Side-chain substitutions in a nanobody against a YwpF-like protein

The target is a YwpF-like protein from the bacterial family Bacillaceae. The site considered here lies mainly on beta strands, where hydrophobic side chains are interspersed with acidic, basic and neutral polar ones.

Target sequence: MKTFKLISLEVLEKYGDELQSKEIDLFDGLIIDREVDSKRWLIECYIPKKNMEFFKEKKSKNQEIVVQVRITKQTNPKATIVAMVRDVNEIEEHMNVILMGNMVNREREQVEKMLQELIEAGYQGESLLNKFKSKNQESFF

The binder is a nanobody, a single antibody domain whose recognition loops are called CDR1, CDR2 and CDR3.

Starting nanobody sequence: QLQLVESGGGLVQAGGSMRLSCAASRNVDGFILGWHRQAPGKQRELVAKIFKLPPYYADSVKGRFTISRDNTKNTVYLQMNSLKVEDTAVYYCAALDLETDEYYWGQGTQVTVSS

Modelled complex:
């Protein structure tokens, strides 16, 4: 396993007919390359408690989320991960969340454009991510 | 196929300290490790759990108990300070495999706090 500093975390969500990016404040964060074929990337975050309901809902419904992360250095380009929420814990005024998933071998802008086009074509919720994953099958790692 | 073996329990006076250890039979880097306890006639409850970042603690033990892990020894510890009679319980080591969602449990170790 290789551990890297998680510099930033954003969640991509559909809001109405538009894709929105919501930055999550990080008090601390790690991203781990598990060096395996499936669910290769693991993210652990220490974040504000206000995010509890969002992550608890995603975990309870086994819903995938699309996150964009900056790894190691503030100057690195953002990478995109399609992830599941594996654990969510309240810690005083903060919370801990663990995500596991696969990284998309595409630039941030390309991912955002593809998701926006799928939203405009009428995809939403699970169907949006399923269609996105099918268009990117060979690009995940 | 993961075995967990606790040690370090016993009798201690109220206000005293005790350290529990739990050895895993193999590498647990991809596991959330934790301690649960079960007092007589009560349900098992989570005491603390730890992965890579700051650990979670139950309200009843915050400030008195500290969980830690040594991945090179595949071991998780529970340092218990300022012990109270209500901390008397069987303490169980637990491991959650984040890949499979499977839970593994140790056999438990008795902690008895006397007044």
């Amino acid at each position: 396993m290789k551990t890297f500093k998680l510099i930033s975390l954003e969640v991509l969500e559909k809001y109405g007919d538009e894709l929105q990016s919501k930055e999550i404040d990080l008090f601390d964060g790690l991203i781990i390359d598990r060096e395996v074929d499936s669910k290769r990337w693991l993210i652990e975050c220490y974040i504000p408690k206000k995010n509890m309901e969002f992550f608890k809902e995603k975990k309870s419904k086994n819903q995938e989320i699309v996150v964009q992360v900056r790894i190691t250095k503030q100057t690195n380009p953002k990478a995109t991960i399609v992830a599941m929420v594996r654990d969510v814990n309240e810690i005083e005024e903060h919370m801990n969340v663990i995500l596991m998933g696969n990284m998309v071998n595409r630039e941030r802008e390309q991912v955002e454009k593809m998701l926006q086009e799928l939203i405009e074509a009428g995809y939403q919720g699970e169907s949006l991510l399923n269609k996105f994953k099918s268009k990117n099958q060979e690009s995940f790692f | 196929q993961l075995q967990l073996v606790e040690s370090g329990g016993g009798l201690v006076q109220a206000g005293g300290s005790m350290r529990l250890s739990c050895a895993a039979s193999r590498n647990v880097d991809g596991f959330i490790l934790g301690w649960h306890r079960q007092a007589p006639g009560k349900q098992r409850e989570l005491v603390a759990k730890i992965f890579k970042l700051p650990p979670y603690y139950a309200d009843s033990v915050k400030g008195r108990f500290t969980i830690s892990r040594d991945n090179t020894k595949n071991t998780v510890y529970l340092q218990m300070n300022s012990l109270k009679v209500e901390d008397t319980a069987v303490y169980y080591c637990a491991a959650l495999d984040l890949e499979t969602d499977e839970y593994y449990w140790g056999q438990g170790t008795q902690v008895t706090v006397s007044s």

Residues are numbered sequentially along each chain, without an antibody numbering scheme. All structures and binding effects described here are computed predictions, and none is an experimental measurement. Each mutant is made from, and compared with, the running best, which at first is the starting nanobody.

1. Serine in place of Lys49, in CDR2, sharply decreases predicted affinity. The lysine forms a salt bridge with target Asp87 and both hydrogen-bonds to and rests against target Asn89. Serine is uncharged and probably too short to reach these partners, although the mutant cannot be placed reliably enough to show its contacts. Lys49 stays.

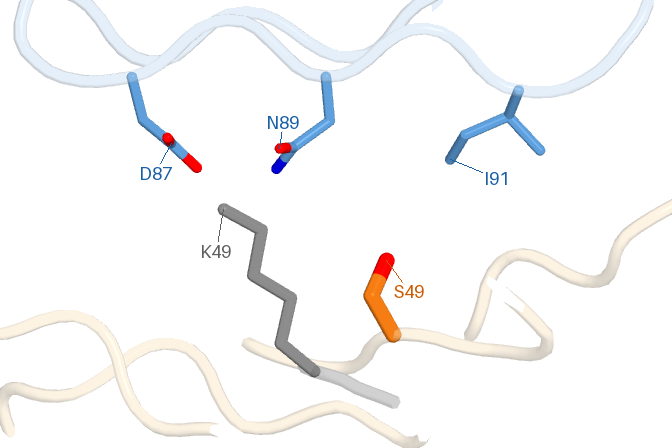
Serine in place of Lys49 near target Asp87, Asn89 and Ile91, with the old side chain gray, the new one orange and target residues blue, as in all close-ups. In every panel, a dashed line is a polar contact in that particular model; some don't hold up in repeat predictions, and the text doesn't count them.

2. With asparagine in place of Leu98, in CDR3, the nanobody is a poorer predicted binder. Leucine lies against target Leu42, while asparagine touches both Leu42 and target Met100. These neighbors are nonpolar, so the amide probably gives up water without gaining hydrogen bonds in return. Leucine is retained.

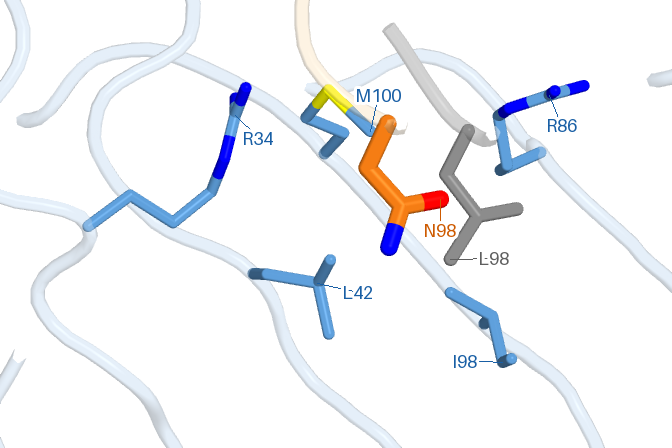
Asparagine in place of Leu98, with target Leu42, Ile98 and Met100 among the surrounding residues.

3. Aspartate in place of Glu99, in CDR3, leaves predicted affinity about the same. Either acid forms a salt bridge with target Arg34, and in the mutant nanobody Leu98 also meets target Met100. The charge pair seems to tolerate a shorter side chain, but without a clear gain the running best keeps glutamate.

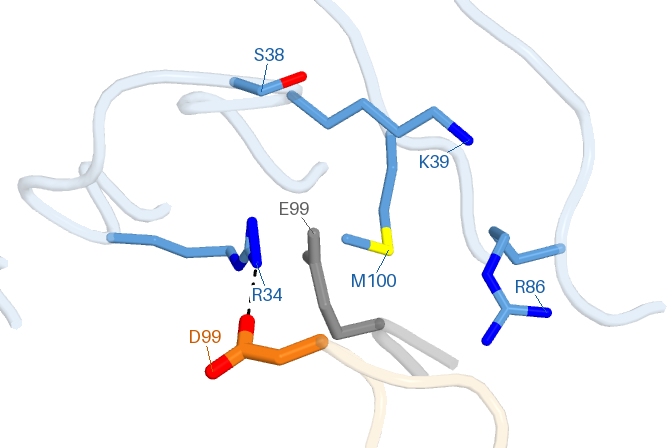
Aspartate in place of Glu99, near target Arg34, Lys39, Arg86 and Met100.

4. Histidine in place of Phe51, in CDR2, is predicted to diminish binding. The phenyl ring sits among target Leu42, Glu44 and Ile98. A smaller, more polar ring plausibly suits the two hydrophobic neighbors less well, but the modelled mutant complex is too uncertain to confirm this. Phe51 remains.

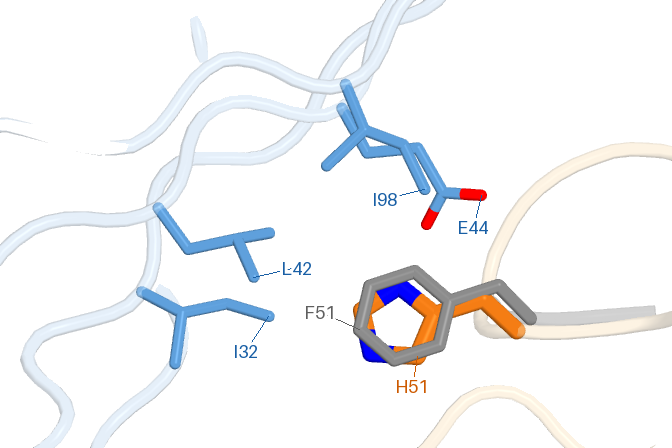
Histidine in place of Phe51, beside target Ile32, Leu42, Glu44 and Ile98.

5. A CDR3 mutant with glutamate in place of Leu98 and arginine in place of Asp101 underperforms greatly in silico. In the running best, Leu98 contacts target Leu42 and Asp101 pairs with target Arg86; the mutant has no dependable placement. Putting a charge beside a hydrophobic residue could be costly, as could turning an attraction into a repulsion, and the two effects cannot be separated. Neither mutation is kept.

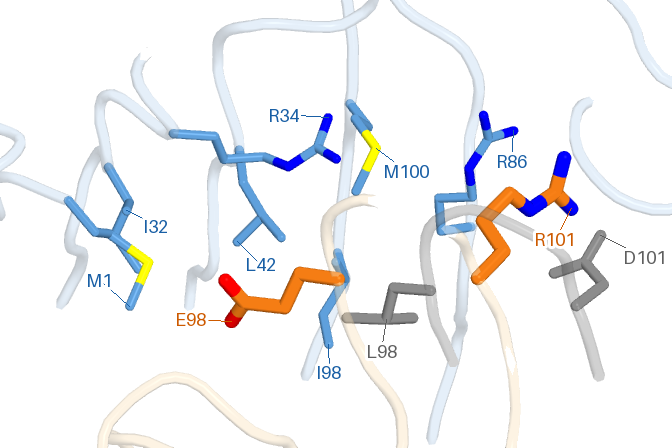
Glutamate in place of Leu98 and arginine in place of Asp101, with target residues including Arg34, Leu42 and Arg86.

6. Arginine in place of Lys52, in CDR2, increases predicted affinity. Like lysine, it lies along target Leu30 and Ile32 and makes a backbone hydrogen bond to target Glu44. It adds a hydrogen bond to target Thr3, while nanobody Glu99 gains a backbone hydrogen bond with target Lys39. The longer reach and extra hydrogen-bond donors of arginine may account for the benefit. This mutant becomes the running best.

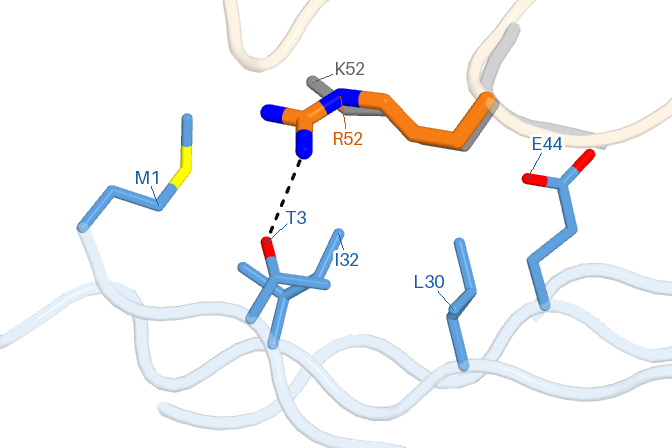
Arginine in place of Lys52, near target Thr3, Leu30, Ile32 and Glu44.

7. With arginine in place of Tyr56, in CDR2, predicted affinity is lower. Tyrosine only grazes target Asn89, Glu90 and Ile91, whereas arginine forms salt bridges with target Asp28 and Glu92 and contacts Tyr46 and Ile91. Other contacts appear too, but nanobody Asp29, Ile32 and Phe51 lose touch with target Met1, Asp87 and Ile98, respectively. The new charge pairs may come at the price of a shifted interface that fits less well overall. Tyr56 stays.

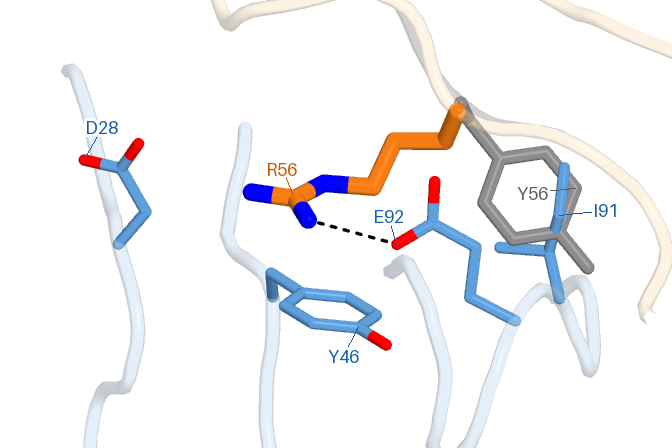
Arginine in place of Tyr56, with the old binder superimposed on the new pose beside target Asp28, Tyr46, Ile91 and Glu92.

8. Arginine in place of Leu96, in CDR3, is predicted to boost binding greatly. Leucine has no consistent contact with the target. Arginine forms a salt bridge with target Asp87 and a hydrogen bond to the backbone of target Arg86, and nanobody Glu99 gains contact with target Met100. These interactions apparently outweigh any repulsion from the nearby positive charge of target Lys59. Arg96 joins Arg52 in the running best.

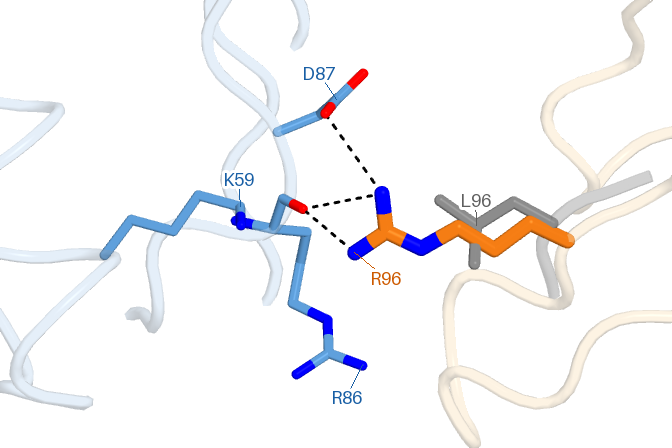
Arginine in place of Leu96, with target Lys59, Arg86 and Asp87.

9. Lysine in place of Gly30, in CDR1, gives a poorer predicted binder. Glycine merely brushes target Met1, while lysine brings its positive charge close to target Arg34. Unlike Arg96, it gains no salt bridge to offset the like charge, so repulsion is a likely cause. The mutation is dropped.

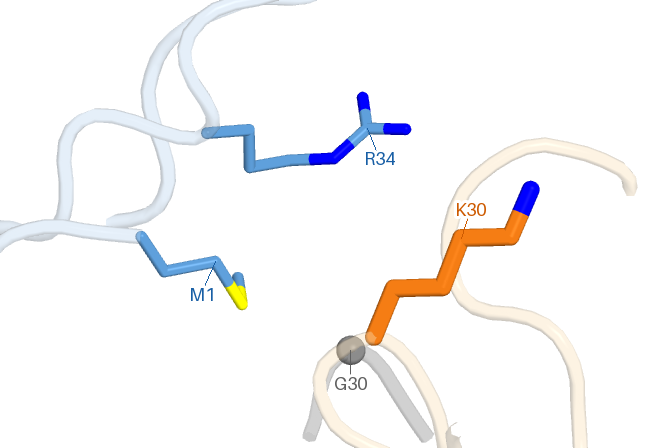
Lysine in place of Gly30, near target Met1 and Arg34.

10. With valine in place of Leu53, in CDR2, predicted affinity is far lower. Leucine spreads across target Asp28, Leu30, Glu44 and Cys45. Valine preserves the backbone hydrogen bond to Glu44 but none of that packing. Both residues are hydrophobic, which suggests that the shorter, beta-branched valine lacks the necessary reach. The running best is unchanged.

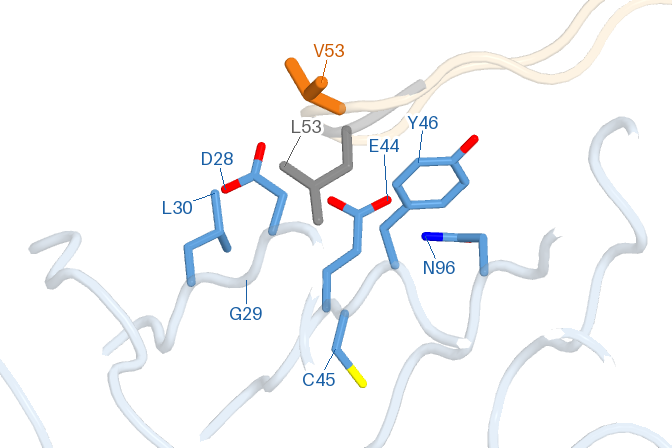
Valine in place of Leu53, with target residues including Asp28, Leu30, Glu44 and Cys45.

11. The mutant with isoleucine in place of Gly30 and tyrosine in place of Leu53 outperforms the running best in silico. In CDR1, isoleucine settles against target Arg34 and Leu42, where glycine offers no side chain. In CDR2, tyrosine keeps the contact with target Asp28 and the backbone bond to Glu44, trading leucine's other packing for target Tyr46. Nanobody Pro54 gains contact with target Ile91 and Asn96, and nanobody Tyr56 with Ile91, although Phe51 leaves target Leu42. Broader packing may explain the gain, but neither mutation can be credited alone. Both are carried forward.

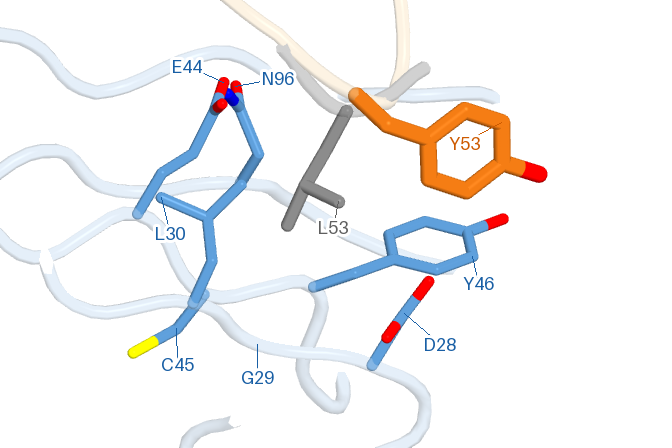
Tyrosine in place of Leu53, near target Asp28, Leu30, Glu44, Tyr46 and Asn96.

12. Glutamate in place of Tyr53 decreases predicted affinity. The backbone bond to target Glu44 survives, but the ring's contacts with target Asp28 and Tyr46 disappear. Nanobody Pro54 and Tyr56 also part from target Asn96 and Ile91, respectively. As with valine, lost packing is a likely cause, perhaps compounded here by a negative charge near acidic target residues. Tyr53 is retained.

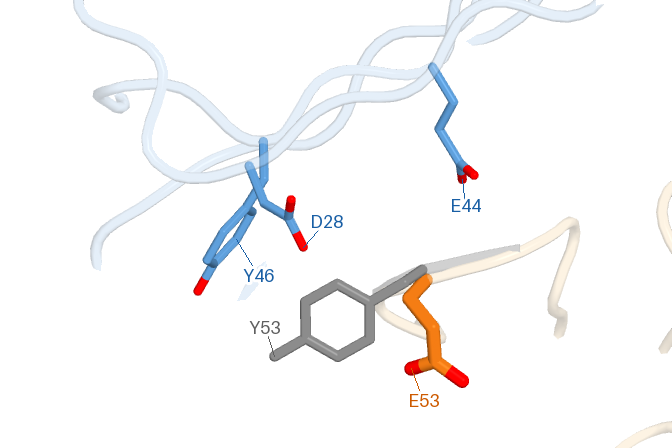
Glutamate in place of Tyr53, beside target Asp28, Glu44 and Tyr46.

13. Tyrosine in place of Glu99, in CDR3, is predicted to diminish binding. Both residues touch target Met100 and make a backbone hydrogen bond with target Arg86. The ring leans on target Arg34 and Lys39, but the salt bridge to Arg34 is gone. Since aspartate is tolerated here, negative charge appears to matter more than added surface. Glu99 stays.

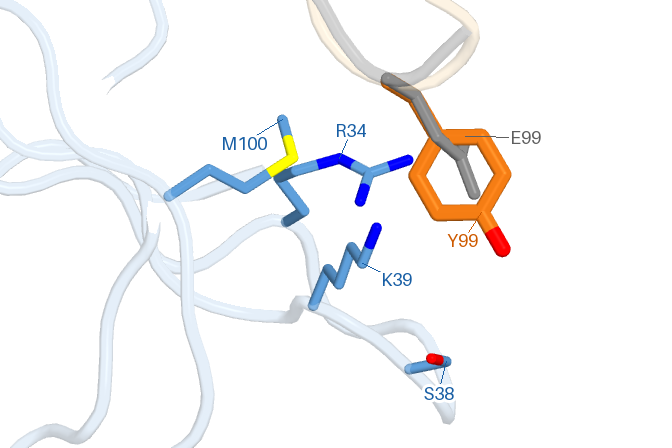
Tyrosine in place of Glu99, with target Arg34, Ser38, Lys39 and Met100.

14. With methionine in place of Phe51 and phenylalanine in place of Tyr56, both in CDR2, the nanobody underperforms in silico. Methionine keeps the contacts with target Glu44 and Ile98 and exchanges target Ile32 for Leu42. Phe56 still meets target Ile91 and adds Asn89, while nanobody Leu98 loses its packing against target Arg86. These modest changes neither explain the result clearly nor show which mutation is responsible. Both are discarded.

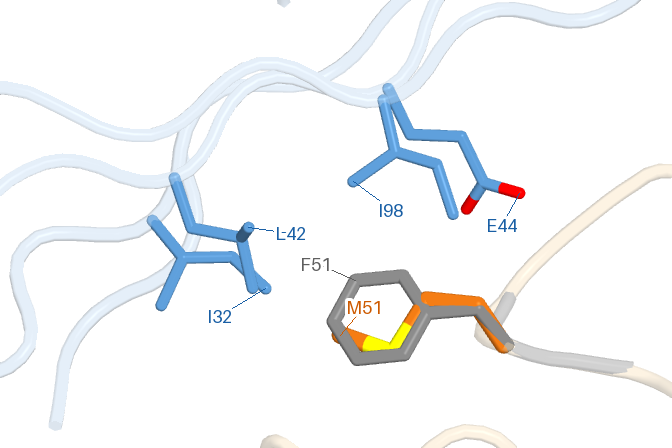
Methionine in place of Phe51, among target Ile32, Leu42, Glu44 and Ile98.

15. Tyrosine in place of Pro54, in CDR2, lowers predicted affinity. Proline nestles against target Tyr46, Ile91 and Asn96. Tyrosine keeps only Tyr46 of these, instead touching and hydrogen-bonding to target Asp28. Nanobody Arg52 and Tyr53 gain some packing, but Tyr56 separates from target Ile91. The new contacts seem not to repay those lost around Ile91, and proline's rigidity may also help shape the loop. Pro54 remains.

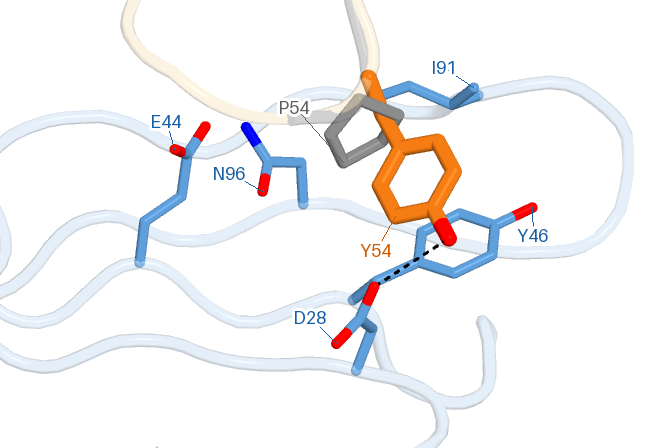
Tyrosine in place of Pro54, near target Asp28, Tyr46, Ile91 and Asn96.

16. Histidine in place of Pro54 makes a poorer predicted binder. Like tyrosine, it hydrogen-bonds to target Asp28 and lies against Asp28 and Tyr46, giving up target Ile91 and Asn96. Neighboring nanobody residues gain contacts, but Tyr56 again loses Ile91. The same pattern from two different aromatic side chains supports the inference that compact proline fits this position better. Proline is kept.

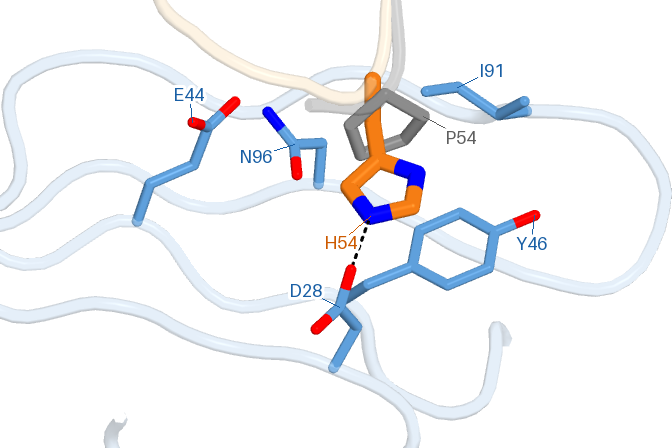
Histidine in place of Pro54, near target Asp28, Tyr46, Ile91 and Asn96.

The best design overall is mutant 11, whose predicted affinity is far higher than that of the starting nanobody and whose interface is modelled with confidence. It carries isoleucine in place of Gly30, arginine in place of Lys52, tyrosine in place of Leu53 and arginine in place of Leu96.

Final nanobody sequence: QLQLVESGGGLVQAGGSMRLSCAASRNVDIFILGWHRQAPGKQRELVAKIFRYPPYYADSVKGRFTISRDNTKNTVYLQMNSLKVEDTAVYYCAARDLETDEYYWGQGTQVTVSS

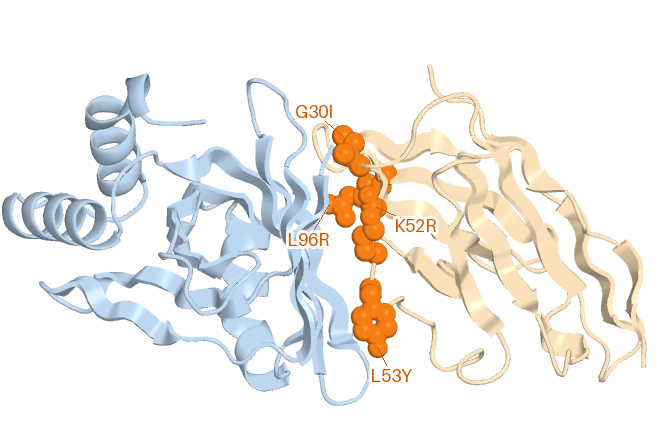
The whole final complex, with the target pale blue, the nanobody pale orange and the side chains that differ from the start shown as orange spheres.

Against this target, the predictions favor charges matched to particular partners. Nanobody Lys49 and Arg96 both pair with target Asp87, and an acid at position 99, either glutamate or aspartate, pairs with target Arg34. Arginine is preferred to lysine at position 52, where it contacts target Leu30 and Glu44, although its hydrogen bond to Thr3 is absent from the final model.

Around these charges, the predictions favor well-fitted nonpolar and aromatic side chains: Phe51 against target Ile32 and Ile98, Leu98 against target Leu42 and Ile98, and Pro54 and Tyr56 against target Ile91. Position 53 appears to need a large, uncharged side chain. Tyrosine there, against target Asp28 and Tyr46, is favored in combination with isoleucine at position 30, against target Arg34 and Leu42.

The predictions disfavor serine at nanobody position 49, valine or glutamate at 53, more polar replacements at 51 and 98, aromatic rings at 54, positive charge at 30 or 56, and loss of the acid at 99. An added salt bridge or hydrogen bond appears to help only when the surrounding packing is preserved.